The target is a DUF7344 domain-containing protein from the Natrialbaceae, a family of salt-loving archaea. The site of interest is a mostly helical surface with nonpolar side chains bordered by charged ones.

Target sequence: MTEFPIVDENGIVRATPSADTVLELLANDRRRAVVAALDRHDENWMRVETLVERLSTTFETTEWKIELHHVHLPMLDDEGLVEYDDRNGTVRYYDCELVTDVLTAVERHAIG

Starting design, a 76-residue minibinder with three helices: SREERAAELMRLAIRFARRIPPDDEDAYSLARFLAGFLSEVVEEGGSEESRRIFRELDRAFRRYERRYERARRARQ

Co-folded model of the target and the binder:
Amino acid sequence: MTEFPIVDENGIVRATPSADTVLELLANDRRRAVVAALDRHDENWMRVETLVERLSTTFETTEWKIELHHVHLPMLDDEGLVEYDDRNGTVRYYDCELVTDVLTAVERHAIG
Amino acid sequence: SREERAAELMRLAIRFARRIPPDDEDAYSLARFLAGFLSEVVEEGGSEESRRIFRELDRAFRRYERRYERARRARQ
Repeated sequence: MTEFPIVDENGIVRATPSADTVLELLANDRRRAVVAALDRHDENWMRVETLVERLSTTFETTEWKIELHHVHLPMLDDEGLVEYDDRNGTVRYYDCELVTDVLTAVERHAIG
Repeated sequence: SREERAAELMRLAIRFARRIPPDDEDAYSLARFLAGFLSEVVEEGGSEESRRIFRELDRAFRRYERRYERARRARQ
């Protein structure tokens, strides 16, 4: 089975989740939108408030914000794809080739 | 290579489609998007191997779709 490591900005491996774990992380529509927003961002970090603002046109603000803070960001943090700093309200995003491949596939066919 | 990544993604998508619970709408949507993307890859000049893998994905997805629709009707 091919490995899909999560790497930092220097190429150092943070985690090596199974492909099944990555697909499960990206199966949820809301969580997938969070990852896509982070993946598109110019820098590898963002304030959670900025993330909420970018996605607010897609999701209801109140309920979605609760899920973001208590479900989605913690799940992504647990697997090493992000570093979620709840105290400071920041999130740092790390690279994974499988994640990028899945997001690319969805993007090409979500519109069609 | 891009071709190797596409083949691996196809194999992973087949395993994922076979495991999707019939009441998981989000997983259903992801599987549908992956199936569409992989169909496009095959149509763009996929190898014989890619076409075989896509046929397996198509069969797995159709079986899942029938299970999903059956479960949805049972909930009505």

The site draws on the target's stretches from Ala19 to Arg32 and from Glu97 to Ala110, along with its Thr2 and Phe4. Every structure and binding effect described here is computed, not measured. Each variant is built on the best design so far, called the reference, and compared with it. Mutations are always in the binder. The first reference is the starting design, which has no reliably modelled position on the target.

Weaker or stronger: the binder with leucine in place of Arg19 and methionine in place of Leu30? Weaker, by prediction. Neither this variant nor the reference docks convincingly, so there are no contacts to explain the difference. Both mutations are dropped.

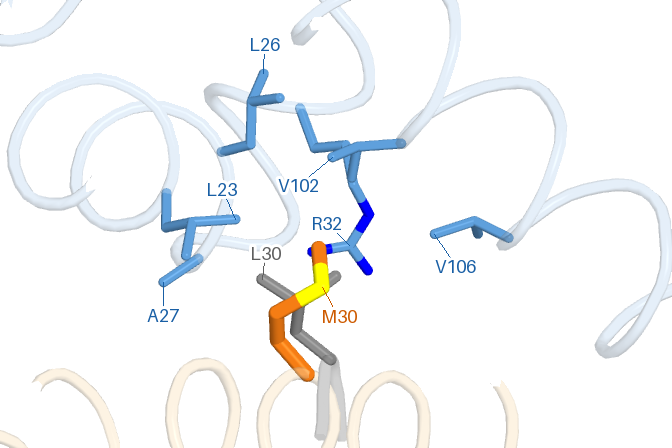
Methionine in place of Leu30 near target Leu23, Leu26, Val102 and Val106, with the old side chain gray, the new one orange and target residues blue. These views use one predicted model apiece and draw its polar contacts as dashes; the text counts only contacts that most of the models share.

Is arginine in place of Glu8, with tyrosine in place of Phe37, favourable or unfavourable for binding? Strongly favourable in the prediction, and this variant becomes the reference. The binder now has a defined position. In its first helix, Arg8 lies against target Phe4 and forms salt bridges with target Glu97 and Asp101. In its second, Tyr37 rests on target Ala105 and Arg108. Swapping a negative charge for a positive one beside acidic residues plausibly turns repulsion into attraction, though either mutation could contribute.

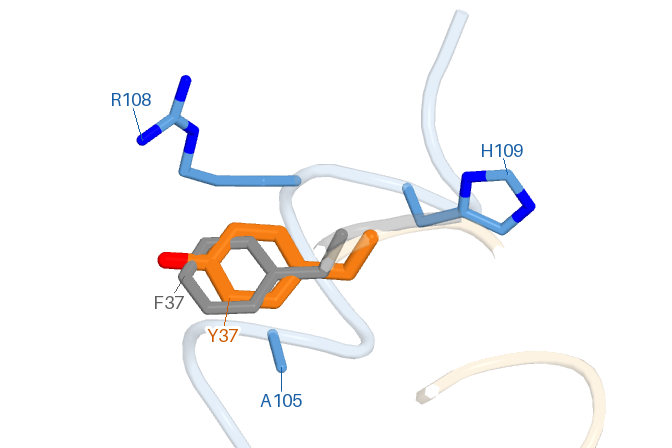
Tyrosine in place of Phe37, with target Ala105, Arg108 and His109.

Up, down or flat: how does binding move with phenylalanine in place of Leu12 and lysine in place of Glu44? Far down, as computed. In the reference, Leu12 nestles against target Phe4, Ala19 and Leu98, while Glu44 makes no lasting contact. The variant can no longer be placed reliably. A bulky ring may not fit at position 12, although the charge reversal could also matter.

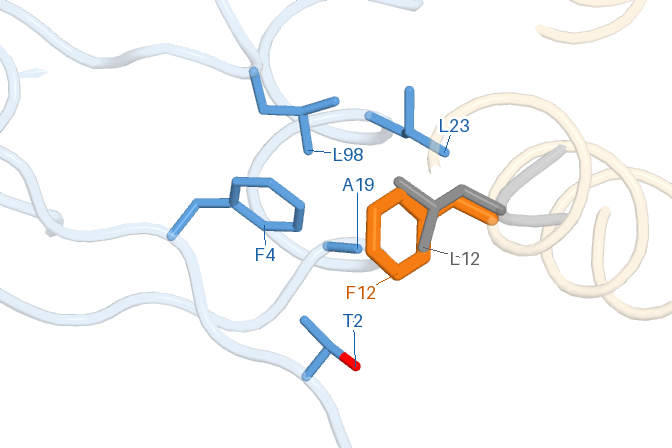
Phenylalanine in place of Leu12, with target Phe4, Ala19 and Leu98.

Is the binder weaker or stronger with methionine in place of Leu9 and asparagine in place of Leu12? Much weaker, by prediction, and again without a dependable docking. Leu9 only grazes target Leu98, Asp101, Val102 and Ala105. Leu12 sits in a nonpolar patch, where an asparagine amide would probably lack hydrogen-bond partners, but the two effects cannot be separated.

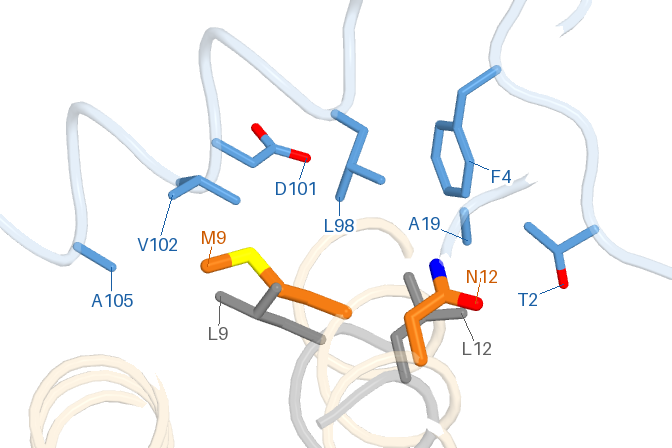
Methionine in place of Leu9 and asparagine in place of Leu12, with target Phe4, Ala19, Leu98 and Val102.

Favourable or unfavourable: glutamine in place of Arg8, lysine in place of Arg19, glutamate in place of Asp26 and glutamine in place of the binder's Ala27? Unfavourable for predicted binding. Gln8 still meets target Phe4 but loses the salt bridges to target Glu97 and Asp101, a likely cost. Lys19 preserves the bridge to target Asp20, Glu26 keeps the hydrogen bond to target Asn28, and Gln27 stays marginal. A new contact between binder Leu9 and target Asp101 does not rescue the variant.

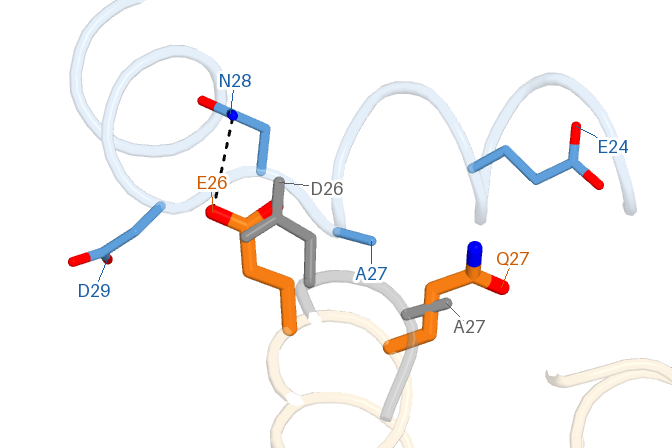
Glutamate in place of Asp26 and glutamine in place of binder Ala27, with target Glu24, Ala27, Asn28 and Asp29.

Does binding go up, go down or stay flat with proline in place of Leu12 and tyrosine in place of Phe33? It is predicted to go far up, and both mutations join the reference. Pro12 keeps only target Ala19 of leucine's partners. Tyr33 retains target Val106 and Ala110 and adds target His109. Elsewhere, binder Leu9 settles against target Leu98, and binder Phe16 against target Ala27. Proline usually strains a helix, but here its compact ring may let the binder sit differently. The longer reach of tyrosine may matter just as much.

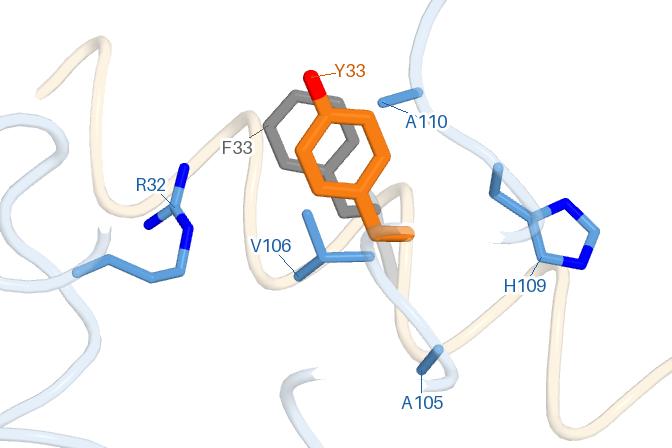
Tyrosine in place of Phe33, with target Val106, His109 and Ala110.

Weaker or stronger: the binder with glutamine in place of Arg8 and threonine in place of Tyr33? Weaker, as modelled. Gln8 trades the contact with target Phe4 and the salt bridge to target Glu97 for a hydrogen bond to the backbone of target Thr2. Thr33 touches target Ala105 and Val106 but no longer reaches target His109 or Ala110. Both the lost charge and the lost ring could contribute.

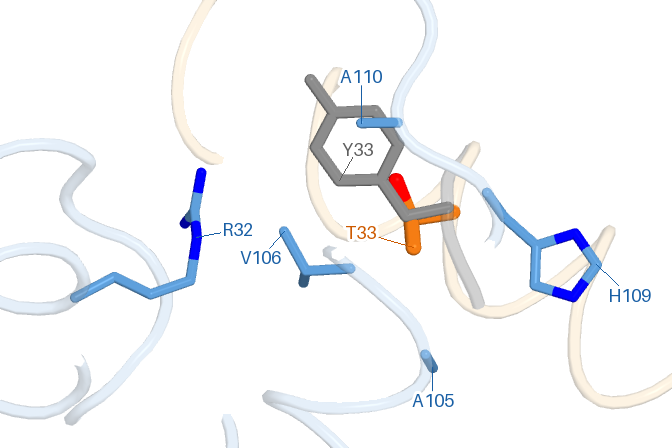
Threonine in place of Tyr33, with target Ala105, Val106, His109 and Ala110.

Is lysine in place of Asp26, with valine in place of Leu34, favourable or unfavourable? Very unfavourable for computed binding. Asp26 lies against target Asn28 and Asp29 and hydrogen-bonds to the latter's backbone, despite their like charges. Lys26 gains a salt bridge with target Asp29 but gives up that hydrogen bond and the contact with target Asn28. Val34, like leucine, only brushes the target. The backbone bond may be worth more than the charge pairing, or valine may destabilise the binder's helix.

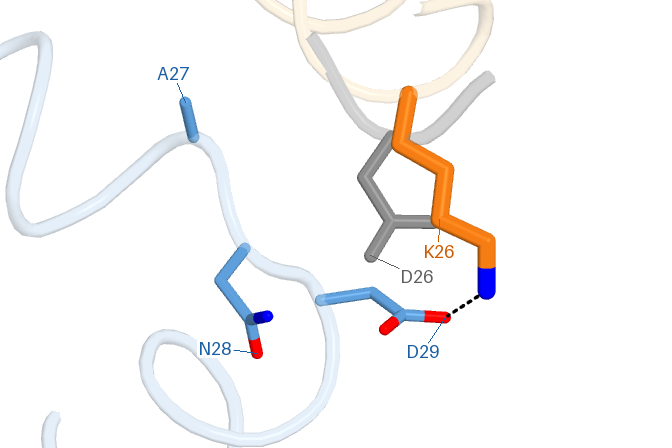
Lysine in place of Asp26, with target Ala27, Asn28 and Asp29.

Up, down or flat: what happens to binding with asparagine in place of Asp26 and glutamate in place of the binder's Ala27? Sharply down, in the prediction. Asn26 stays against target Asp29 but loses the backbone hydrogen bond and the contact with target Asn28. Glu27 now leans on target Ala27, while binder Leu30 leaves target Leu26. Relieving the charge conflict at position 26 apparently fails to offset these changes.

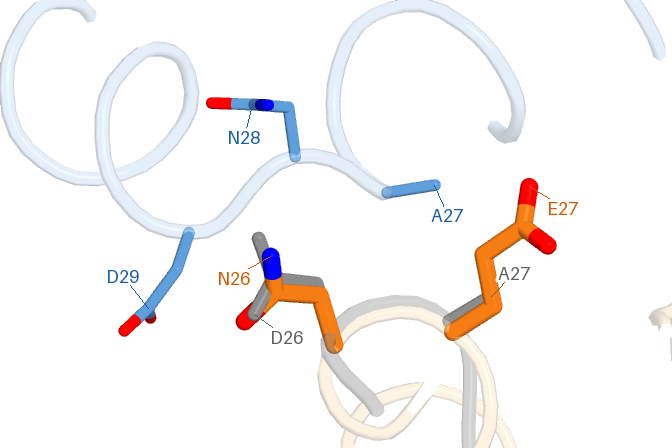
Asparagine in place of Asp26 and glutamate in place of binder Ala27, with target Ala27, Asn28 and Asp29.

Is the binder weaker or stronger with aspartate in place of Glu3 and isoleucine in place of Ala7? Stronger, by prediction, and both mutations are carried forward. Neither of these first-helix positions touches the target consistently, before or after, so the contacts do not explain the gain.

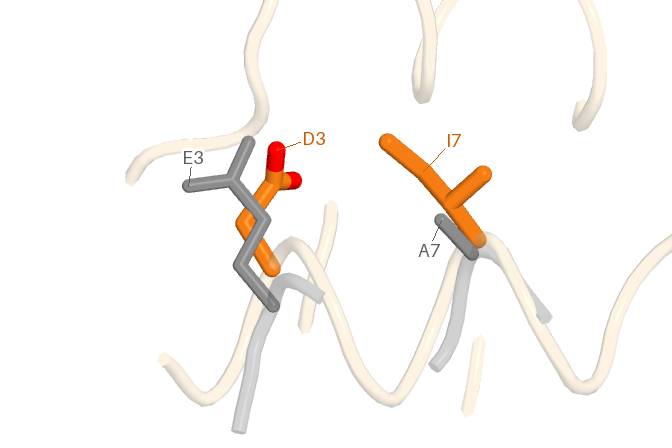
Aspartate in place of Glu3 and isoleucine in place of Ala7, with no target residue near enough to draw.

Favourable or unfavourable: tryptophan in place of Ala13 and leucine in place of the binder's Ala27? Highly unfavourable for modelled binding. Trp13, for all its size, still only skims target Leu23. Leu27 gains contact with target Ala27, but binder Phe16 shifts from that residue to target Glu24. Binder Arg15 loses its salt bridge to target Asp20, and binder Asp26 its hydrogen bond to the target backbone. The added bulk seems to displace existing contacts.

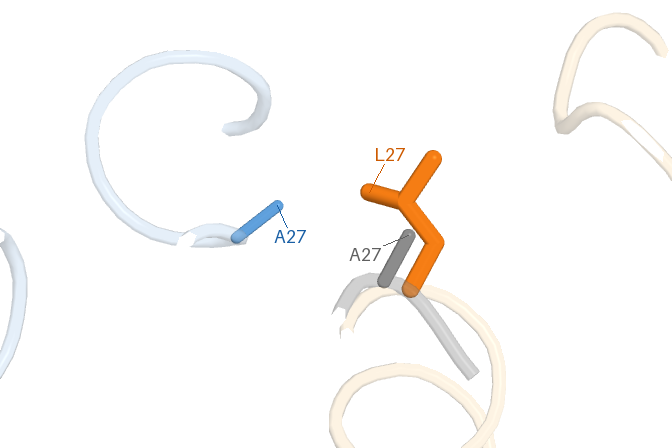
Leucine in place of binder Ala27, with the target's own Ala27.

Does binding go up, go down or stay flat with alanine in place of Leu9 and glutamate in place of Asp26? It is expected to go far down. Ala9 touches the target only lightly, as leucine does, and binder Leu34 loses contact with target Val102. Glu26 keeps aspartate's interactions and even adds a hydrogen bond to target Asn28. These contacts hardly explain so large a fall, though shrinking Leu9 might loosen nearby packing.

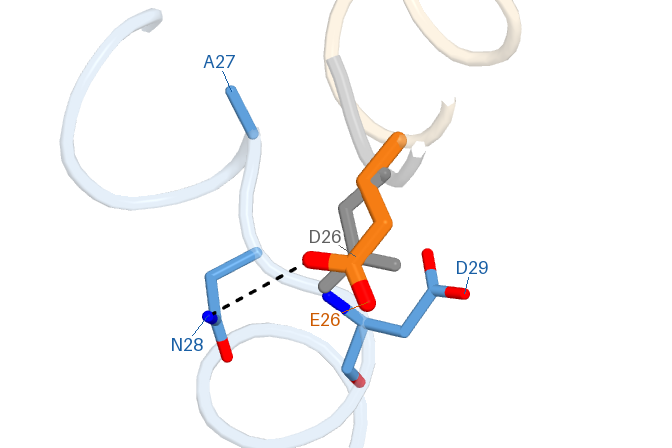
Glutamate in place of Asp26, with target Ala27, Asn28 and Asp29.

Weaker or stronger: the binder with histidine in place of Phe16 and methionine in place of Leu30? Much weaker, as computed. Phe16 spans target Leu23 and Ala27, whereas His16 keeps only the former. Met30 adds target Val102 and Val106 to leucine's partners, and binder Arg8 regains its bridge to target Asp101. However, binder Arg19 loses a bridge to target Glu24, and binder Leu34 parts from target Val102. A polar ring on a nonpolar patch is one plausible cause.

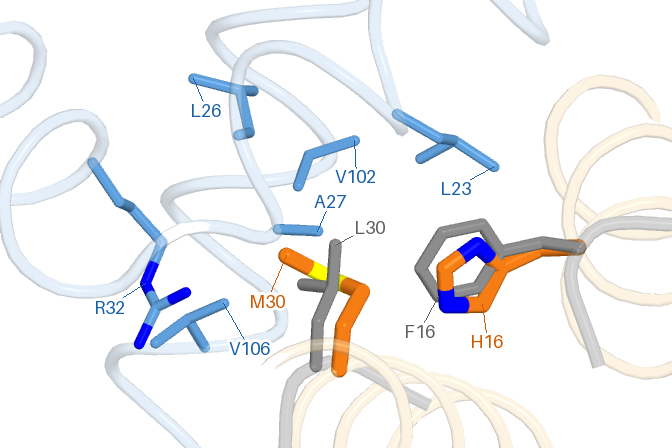
Histidine in place of Phe16 and methionine in place of Leu30, with target Leu23, Leu26, Ala27, Val102 and Val106.

Is it favourable or unfavourable to put phenylalanine in place of Leu9, asparagine in place of Ser29, glycine in place of the binder's Arg32 and leucine in place of Glu69? Unfavourable, by prediction. Phe9 presses on target Leu98, Asp101 and Val102, going beyond leucine's light touch, but binder Leu30 loses target Leu26. Gly32 gives up a faint contact with target His109 and may weaken the second helix. Binder positions 29 and 69 make no sustained contact in either form.

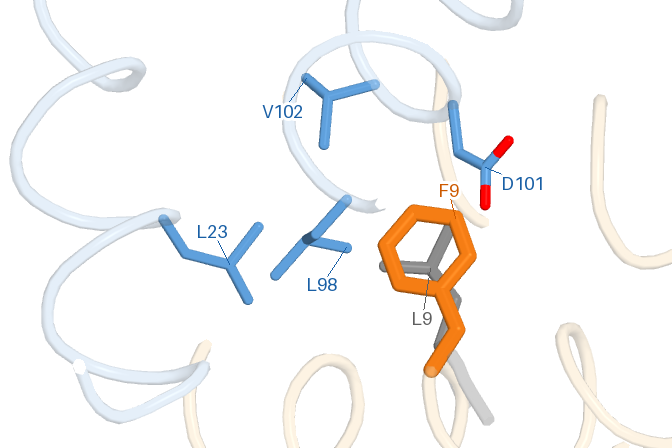
Phenylalanine in place of Leu9, with target Leu23, Leu98, Asp101 and Val102.

Up, down or flat: how does binding respond to isoleucine in place of Arg15 and glutamine in place of Tyr37? Steeply down, as modelled. Ile15 touches target Asp20 but cannot form arginine's salt bridge. Gln37 meets target His109, abandoning the surface of target Thr104, Ala105 and Arg108 that the ring covers. Other contacts along the first helix rearrange, with gains and losses. Either the missing charge pair or the missing aromatic face could drive the fall.

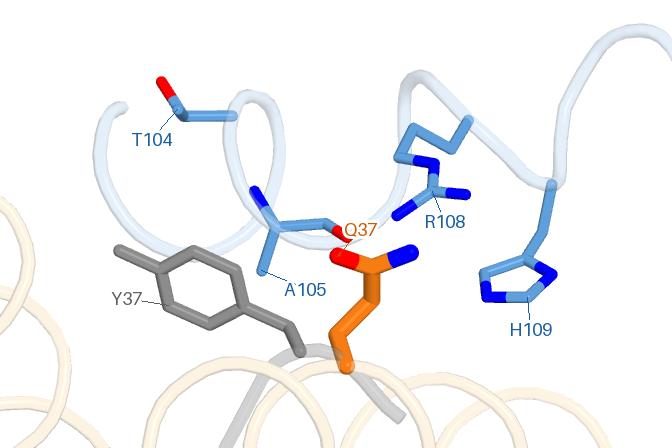
Glutamine in place of Tyr37, with target Thr104, Ala105, Arg108 and His109.

Is the binder weaker or stronger with just phenylalanine in place of Leu9 and asparagine in place of Ser29? Weaker, in the prediction. Phe9 again fits more closely than leucine, here against target Leu98 and Asp101, while Asn29 finds no regular partner. The pair is thus costly even without mutations at binder positions 32 and 69. Suspicion falls on the ring, since it is the mutation at the interface.

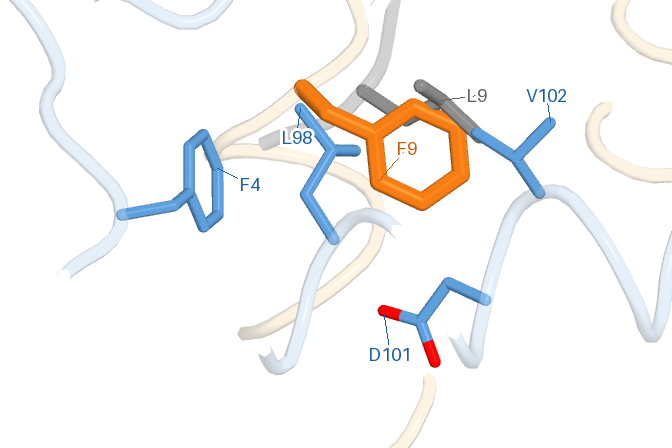
Phenylalanine in place of Leu9, with target Phe4, Leu98, Asp101 and Val102.

Favourable or unfavourable: alanine in place of Ile20, asparagine in place of Ser29, phenylalanine in place of Tyr37 and valine in place of Ala71? Favourable for predicted binding, and all four enter the reference. Phe37 covers target Thr104, Ala105 and Arg108 as tyrosine does and adds a backbone hydrogen bond to target His109, so the hydroxyl looks dispensable. The other mutated residues have no persistent target contact, and binder Leu30 loses target Leu26. No single mutation can be credited, but Asn29 appears tolerable in this company.

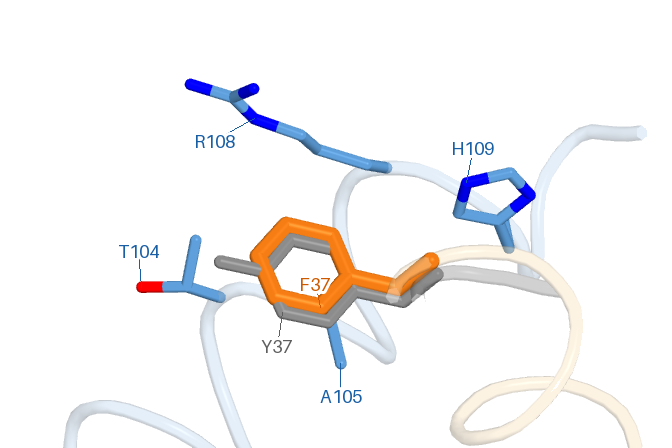
Phenylalanine in place of Tyr37, with target Thr104, Ala105, Arg108 and His109.

Does binding go up, go down or stay flat with methionine in place of Phe16 and leucine in place of Asp24? Down, as computed. Met16 holds target Leu23 but loses target Ala27, as histidine does. In the binder's loop, Leu24 drops aspartate's glancing contact with that same alanine. Binder Leu30 regains target Leu26, to no net benefit. Phenylalanine's broad nonpolar face may suit this patch better than a flexible chain.

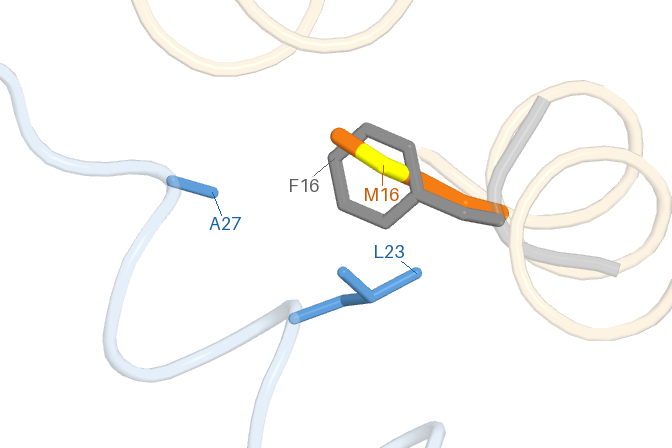
Methionine in place of Phe16, with target Leu23 and Ala27.

Weaker or stronger: the binder with proline in place of Leu9, asparagine in place of Asp26, tryptophan in place of Leu34 and tyrosine in place of Glu40? Far weaker, by prediction, with no trustworthy placement on the target. In the reference, Asp26 hydrogen-bonds to the backbone of target Asp29 and Glu40 to target His109, while both leucines make only light contact. Lost hydrogen bonds, a helix disturbed at position 9 or crowding by tryptophan could each be responsible.

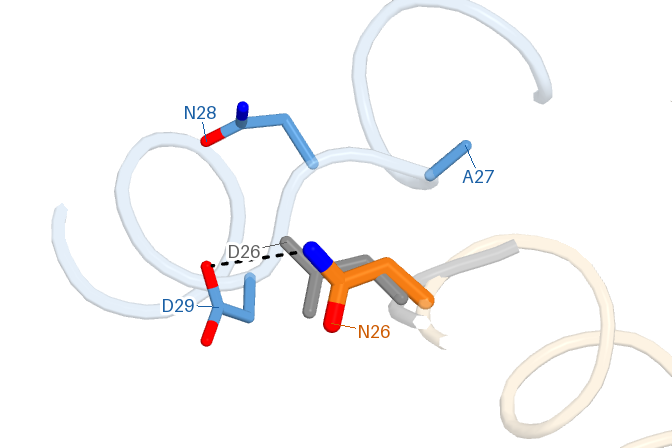
Asparagine in place of Asp26, with target Ala27, Asn28 and Asp29.

The best design overall differs from the start by Asp3, Ile7, Arg8, Pro12, Ala20, Asn29, Tyr33 and Val71, with position 37 back at phenylalanine. It is predicted to bind far better than the start, through a confidently modelled interface.

Its sequence: SRDERAIRLMRPAIRFARRAPPDDEDAYNLARYLAGFLSEVVEEGGSEESRRIFRELDRAFRRYERRYERVRRARQ

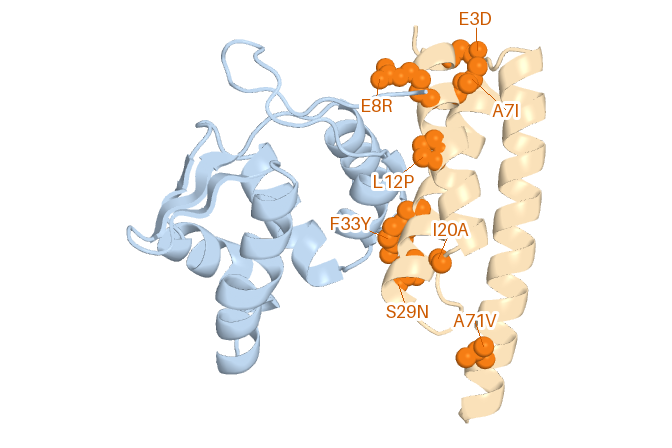
The final complex, with the target pale blue, the binder pale orange and side chains that differ from the start as orange spheres.

Against this target, the predictions favour a first helix that offers positive charge to the acidic residues: binder Arg5 to target Asp101, binder Arg8 to target Glu97, and binder Arg15 and Arg19 to target Asp20. Among these charges, they favour a compact proline at position 12 against target Ala19, and phenylalanine at 16 across target Leu23 and Ala27. On the binder's second helix, they favour aromatic rings at 33 and 37 over the target's stretch from Thr104 to Ala110. That helix also places Leu30 against target Ala27 and supplies hydrogen bonds, from Asp26 to the backbone of target Asp29 and from Gly36, Phe37 and Glu40 to target His109.

The predictions disfavour variants that remove the binder's charge at 8 or 15, put phenylalanine or asparagine at 12, replace Phe16, or trade the rings at 33 and 37 for smaller polar groups. Every variant that replaces binder Leu9 or Asp26, or enlarges binder Ala27, also fares worse, even when it gains contacts. Because the mutations come in groups, these preferences are inferences, but together they suggest judging each new contact by what it displaces elsewhere.